The target was a MarR family protein from Planctomycetia.

Target sequence: MTKNKPKGKGTAPDRFRILNAFVDFSLRELTRNEIAVWMVLFRDTRKGTATVSQKFIAERCGISERTVRRMVLQLVNAGLLVVVRRGGIAVGASTYKVIPVTKTNFERRSKRWSIKEDNQLSG

Starting binder: EFYFYDLDSMSKEQIKEHAEYLIDKIISWFRKNGDGGEFNTYMESFFRDVAEEAAQEFIEYKEEQQ

Predicted structure:
Amino acid sequence: MTKNKPKGKGTAPDRFRILNAFVDFSLRELTRNEIAVWMVLFRDTRKGTATVSQKFIAERCGISERTVRRMVLQLVNAGLLVVVRRGGIAVGASTYKVIPVTKTNFERRSKRWSIKEDNQLSG
Amino acid sequence: EFYFYDLDSMSKEQIKEHAEYLIDKIISWFRKNGDGGEFNTYMESFFRDVAEEAAQEFIEYKEEQQ
Repeated sequence: MTKNKPKGKGTAPDRFRILNAFVDFSLRELTRNEIAVWMVLFRDTRKGTATVSQKFIAERCGISERTVRRMVLQLVNAGLLVVVRRGGIAVGASTYKVIPVTKTNFERRSKRWSIKEDNQLSG
Repeated sequence: EFYFYDLDSMSKEQIKEHAEYLIDKIISWFRKNGDGGEFNTYMESFFRDVAEEAAQEFIEYKEEQQ
């Protein structure tokens, strides 16, 4: 069944737009491992979220699970990812939402950088 | 110029070309932050698949709107 819900006529599939924004606004600020983890989560996103174990992400990216957890934290702090539901031993894989670079996302990142500059500079 | 990259106004061919641009940028930056090797080749192929999939979804969506 390719369509089983009322269509949101004002909403186009956003994955290409998200990827374009990622390249234009975020890519050069990220490390190799952040890029890899983001791309895996982006690829596995279905209807706005991805439910993926950190072990699976680690295997696809060729890094440790500890490194995956660190990369997820960094991507969240950069405003590129939200942890929608935390996983665990009893609950299974975590669910993530890949965040496009939107006005809200961009403003959050700009404010974060501005706060850092104020703390380091008198300007 | 951003008006050259208005995604909603792109033809199917322009979307495919833009996907290649995105792939090239991702791979270029990924290479700058790592060494070359078999793992990097694997990740580069993965990035291409991801971008091509996203572009194809966008093309199909636009065709369905007609």

None of these binders was made or tested, so every structure and binding effect described here is a prediction.

The first design, K25E, was predicted to perform on par with the starting binder, which remained the template. Lys25, in the binder's first helix, had packed against the target's Val23, and glutamate did the same. The contact probably depended on the carbon stem the two side chains share, with the charge at the tip mattering little.

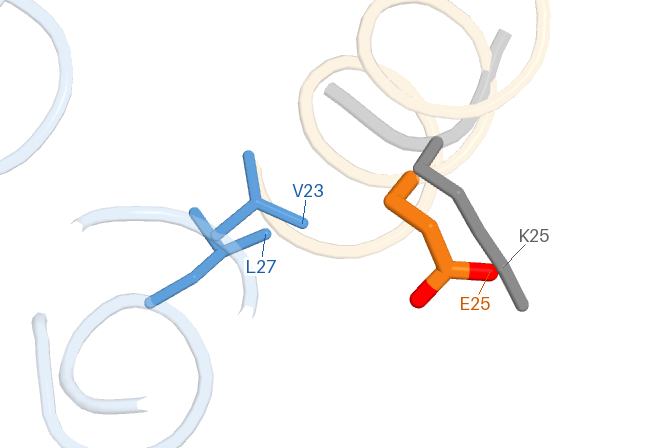
K25E beside the target's Val23 and Leu27, with the old side chain in gray, the new one in orange and target residues in blue. These views use one predicted model apiece and draw its polar contacts as dashes; the description keeps to bonds found in a majority of the models.

In the model, K25R, F58M and Q65K together left the binder much worse at binding. Arg25 still met the target's Val23, and position 65 made no steady contact either way. In the second helix, Phe58 had lain against the target's Phe16 and Arg17, whereas methionine reached Pro13 and Phe16. Losing the aromatic ring may have hurt, but the three mutations were not separated.

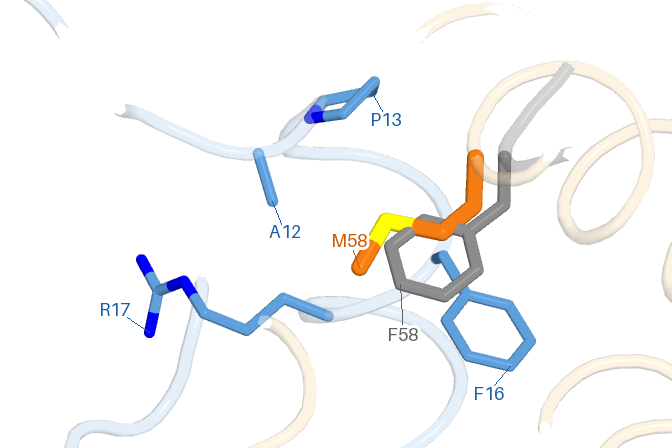
F58M with the target's Ala12, Pro13, Phe16 and Arg17.

H18I was likely a large setback. His18, in the first helix, had both packed on the target's Phe16 and hydrogen-bonded to its Asn20. Isoleucine kept the packing but had no polar group for the bond, and the binder's Leu7 also lost touch with Asn20. This suggested that the position needed a hydrogen-bonding side chain.

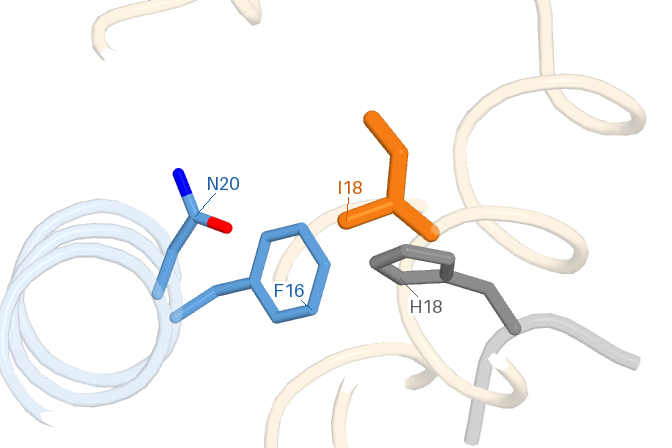
H18I with the target's Phe16 and Asn20.

After I26V, Y42I and E57D, the modelled binder held on far more loosely than the template. Ile26 had spanned the target's Val23 and Met39, but the smaller valine reached only Val23. Position 42 lost a glancing contact with the target's Arg60, and Asp57 did not keep the salt bridge Glu57 had made to Arg15. The whole binder also shifted, making the blame hard to assign.

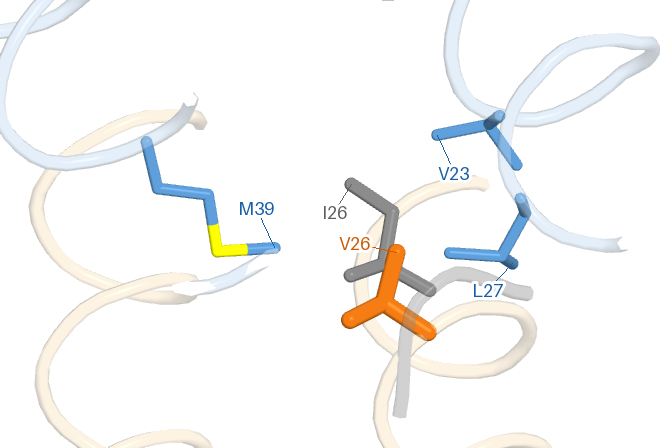
I26V with the target's Val23, Leu27 and Met39, the old binder superimposed on the new pose.

The Y61H variant was computed to perform about as well as the template and was not kept. Tyr61, late in the second helix, had rested on the target's Ala12 and Pro13, while histidine made no steady contact. That patch at the edge of the interface apparently contributed little.

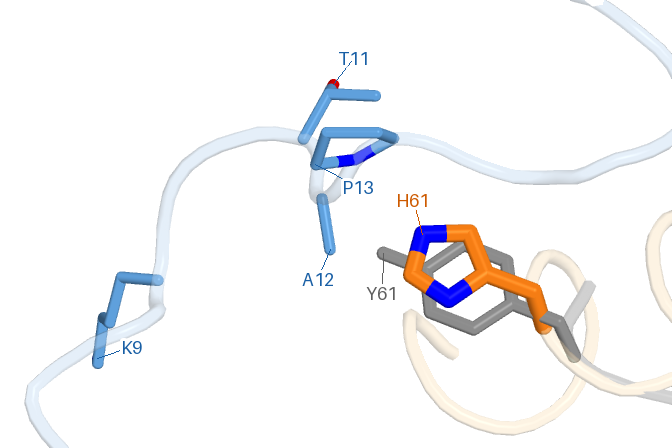
Y61H with the target's Lys9, Thr11, Ala12 and Pro13.

The combination of A19R, A55Q and E57R appeared to leave predicted binding much weaker. Arg19 lost alanine's faint contact with the target's Phe16, though Gln55 still packed there. Arg57 put a positive charge beside the target's Arg15, where glutamate had formed a salt bridge. Repulsion was a plausible cause, although the larger side chains replacing two alanines could also have contributed.

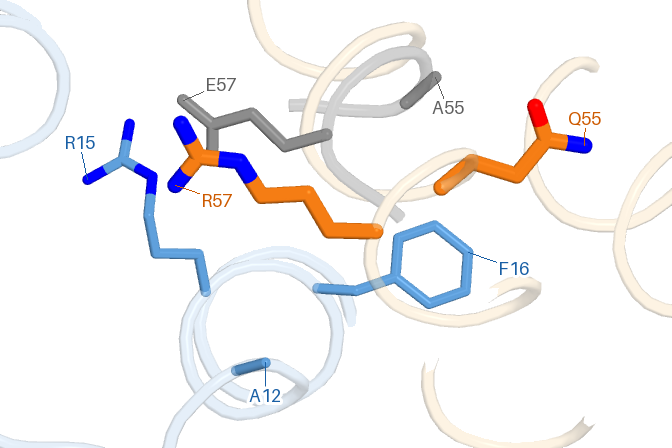
E57R and A55Q with the target's Ala12, Arg15 and Phe16.

L22M was a predicted improvement, and this design became the template. Methionine, in the middle of the first helix, touched the same target residues as leucine had: Phe16, Leu19, Asn20 and Val23. The binder's His18 gained packing on Asn20 and its Ile26 on Leu27, while its Phe58 left Arg17. The flexible, unbranched side chain may have let the helix settle better against this mostly hydrophobic surface.

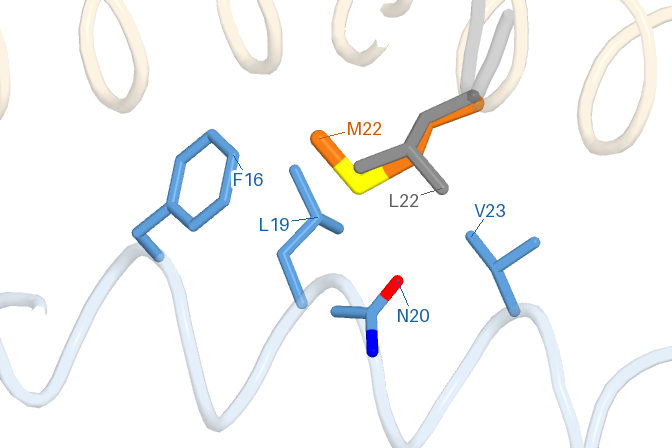
L22M with the target's Phe16, Leu19, Asn20 and Val23.

With M22P, the binder was expected to grip far more loosely than the new template. Proline kept the target's Leu19 and Val23 but no longer reached Phe16 or Asn20. It also lacks the amide hydrogen needed for helical bonding, so it probably strained the helix as well as shrinking the contact.

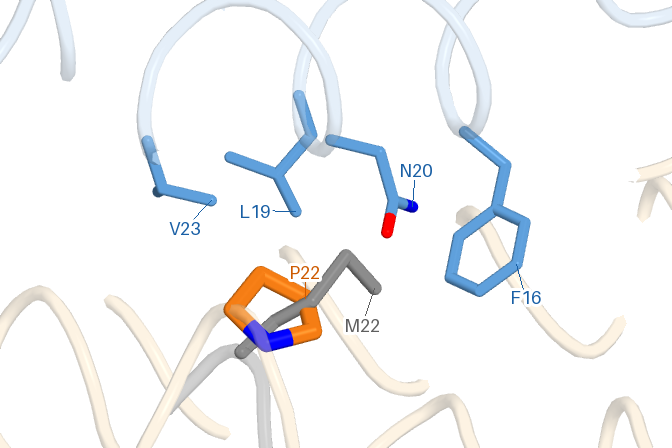
M22P with the target's Phe16, Leu19, Asn20 and Val23.

The design carrying F30Y, M43R and A51R performed far worse than the template in the prediction. Tyr30 added the target's Ile35 to phenylalanine's contact with Arg32. Arg43 hydrogen-bonded to the backbone of the target's Cys61 but gave up methionine's packing on Ala36, and Arg51 lost alanine's slight touch on Leu19. The binder's Asn40 also lost its bond to Arg32. Two more positive charges may have suited this arginine-rich target poorly.

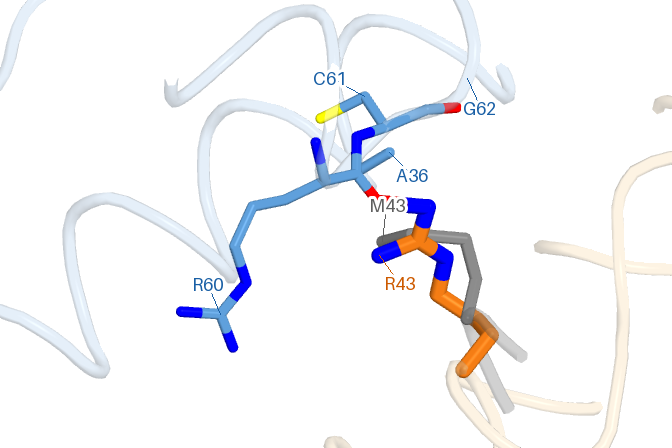
M43R with the target's Ala36, Arg60, Cys61 and Gly62.

H18Q, W29R and M43L left modelled binding no better or worse, and the template stood. Unlike isoleucine, Gln18 preserved the hydrogen bond to the target's Asn20, consistent with that bond mattering. Arg29 kept tryptophan's contacts with the target's Leu27 and Arg28 and added Ile35, while Leu43 retained Cys61 but lost Ala36. Small gains and losses may have cancelled.

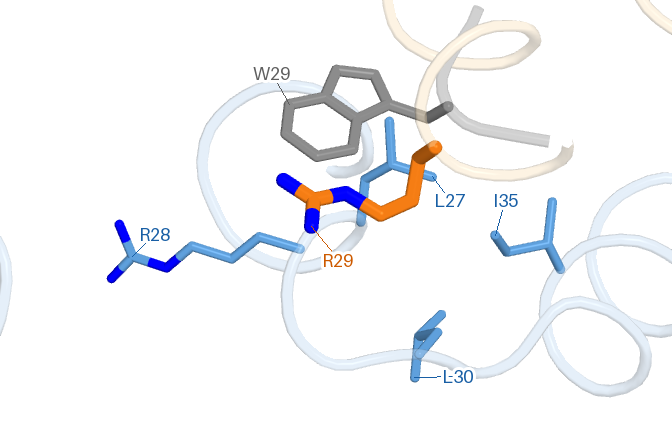
W29R with the target's Leu27, Arg28, Leu30 and Ile35.

W29R, N33T and A51L together were likely an improvement, and all three were carried into the template. Arg29 again packed on the target's Leu27, Arg28 and Ile35, but now also hydrogen-bonded to the backbone of Arg28 and Leu30. Where Asn33 had only brushed the target, threonine packed on Thr31 and bonded to the backbone of Arg32. Leu51 turned alanine's marginal contact with the target's Leu19 into proper hydrophobic packing. Each was chemically sensible, but none could be credited alone.

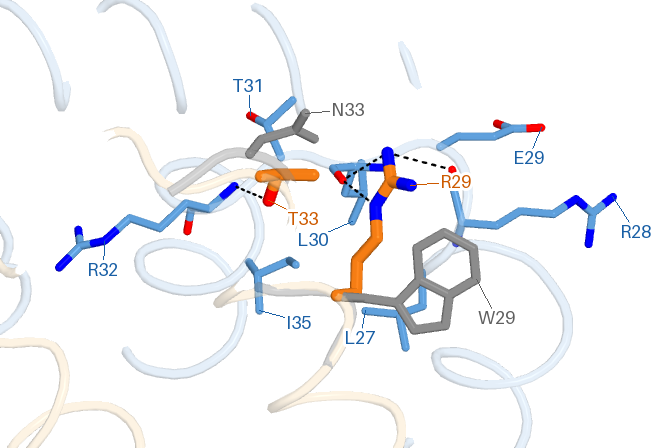
W29R and N33T with the target's stretch from Leu27 to Arg32, and Ile35.

After Y3F, L7R and T33A, the predicted hold was looser than the template's. Phe3 merely grazed the target's Phe25, where tyrosine had made no steady contact. Leu7, in the binder's opening loop, had packed on the target's Phe16, Arg17 and Asn20, and arginine lost all three. Ala33 touched the target's Arg32 but lost threonine's hydrogen bond. The binder shifted and its Asp8 lost a salt bridge to Arg17, so several causes were possible.

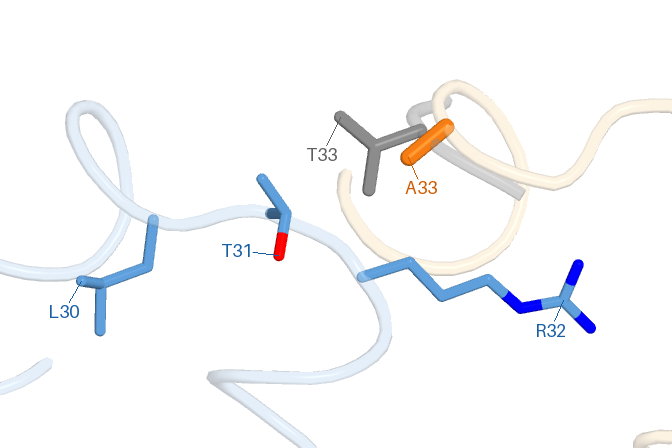
T33A with the target's Leu30, Thr31 and Arg32.

The variant with F30M, F39M and F47M was predicted to match the template, which was retained. Met30 kept the target's Arg32 and Ile35 and added Ala36. Met39 lost phenylalanine's contact with the target's Gly62, and Met47 held only the target's Met39, giving up Ile35 and Ala36. Hydrophobic side chains seemed sufficient here even without rings.

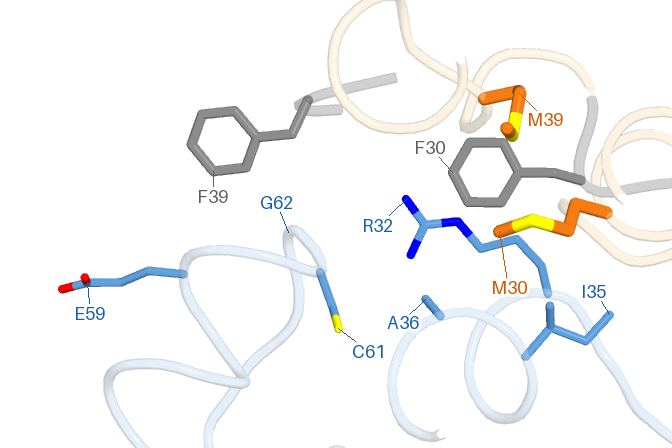
F30M and F39M with the target's Arg32, Ile35, Ala36, Glu59, Cys61 and Gly62.

In the model, E57N left binding essentially unchanged and was not adopted. Asparagine only skimmed the target's Ala12, and both position 57 and the binder's Glu53 lost their salt bridges to Arg15. Those bridges therefore seemed dispensable, which suggested that the earlier designs with Asp57 or Arg57 had suffered from more than a missing bridge.

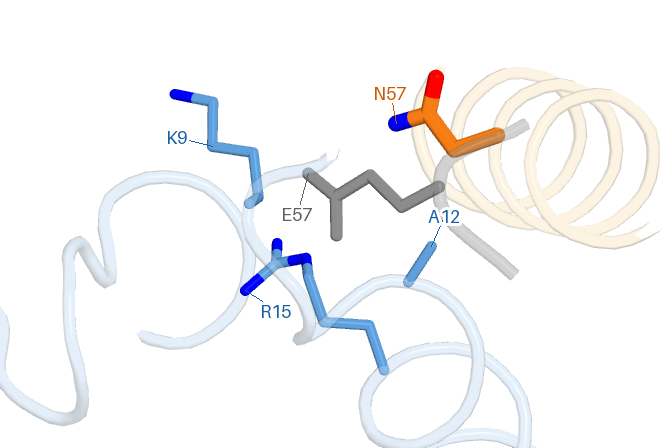
E57N with the target's Lys9, Ala12 and Arg15.

Y5S, L7G and K25V together were likely a setback. Ser5 lost tyrosine's light contacts with the target's Asn20 and Asp24, and Val25 barely reached Val23, where lysine had packed. Glycine abandoned all of Leu7's contacts, although the binder's Phe4 moved onto the target's Phe16 and Arg17. Both designs that replaced Leu7 had fallen back, pointing to a useful anchor, though neither changed it alone.

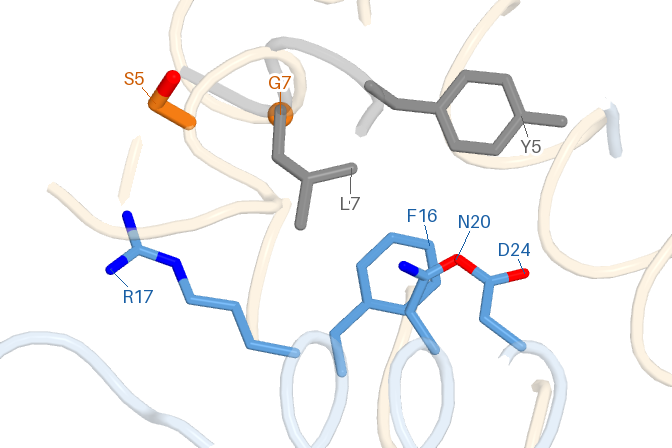
L7G and Y5S with the target's Phe16, Arg17, Asn20 and Asp24.

After E64S, the binder was expected to hold on about as tightly as the template, which stayed in place. Position 64 lay near the end of the second helix, and neither glutamate nor serine made a steady contact with the target.

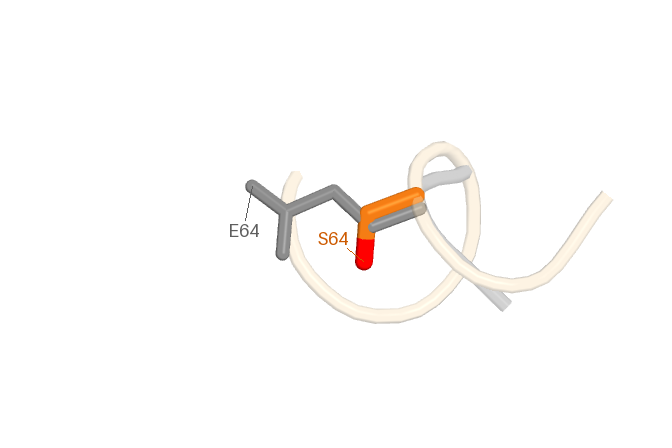
E64S, with the old binder superimposed on the new pose and no target residue close enough to draw.

The best design thus carried L22M, W29R, N33T and A51L. It was predicted to bind far better than the starting binder, with a confidently modelled interface.

Final binder: EFYFYDLDSMSKEQIKEHAEYMIDKIISRFRKTGDGGEFNTYMESFFRDVLEEAAQEFIEYKEEQQ

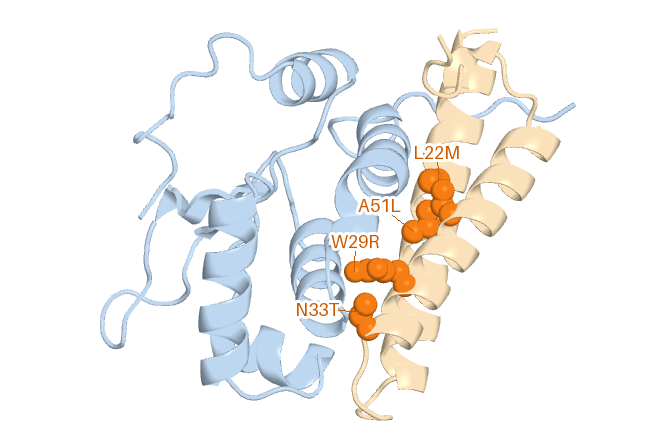
The final complex, with the target in pale blue, the binder in pale orange and side chains that differ from the start as orange spheres.

Overall, the predictions favored hydrophobic coverage of the target's Phe16, Leu19 and Val23, supplied by binder residues including Leu7, Met22, Ile26, Leu51 and Phe58. Methionine outdid leucine at position 22, and position 18 seemed to need a hydrogen-bond partner for the target's Asn20, such as histidine or glutamine. Binder Arg29 and Thr33, which bonded to the target's backbone between Arg28 and Arg32, were favored as a set with Leu51. Binder positions 30, 43, 46, 47 and 50 covered the target's helix around Ala36 and Met39, with methionine tolerated at 30 and 47. Single mutations at binder positions 25, 57, 61 and 64 made little predicted difference.

The predictions argued against proline at binder position 22 and a purely hydrophobic residue at 18. Less certainly, since these mutations came in groups, they disfavored replacing Leu7 and placing arginine at binder positions 43, 51 or 57, near the target's own positive charges or its hydrophobic patches.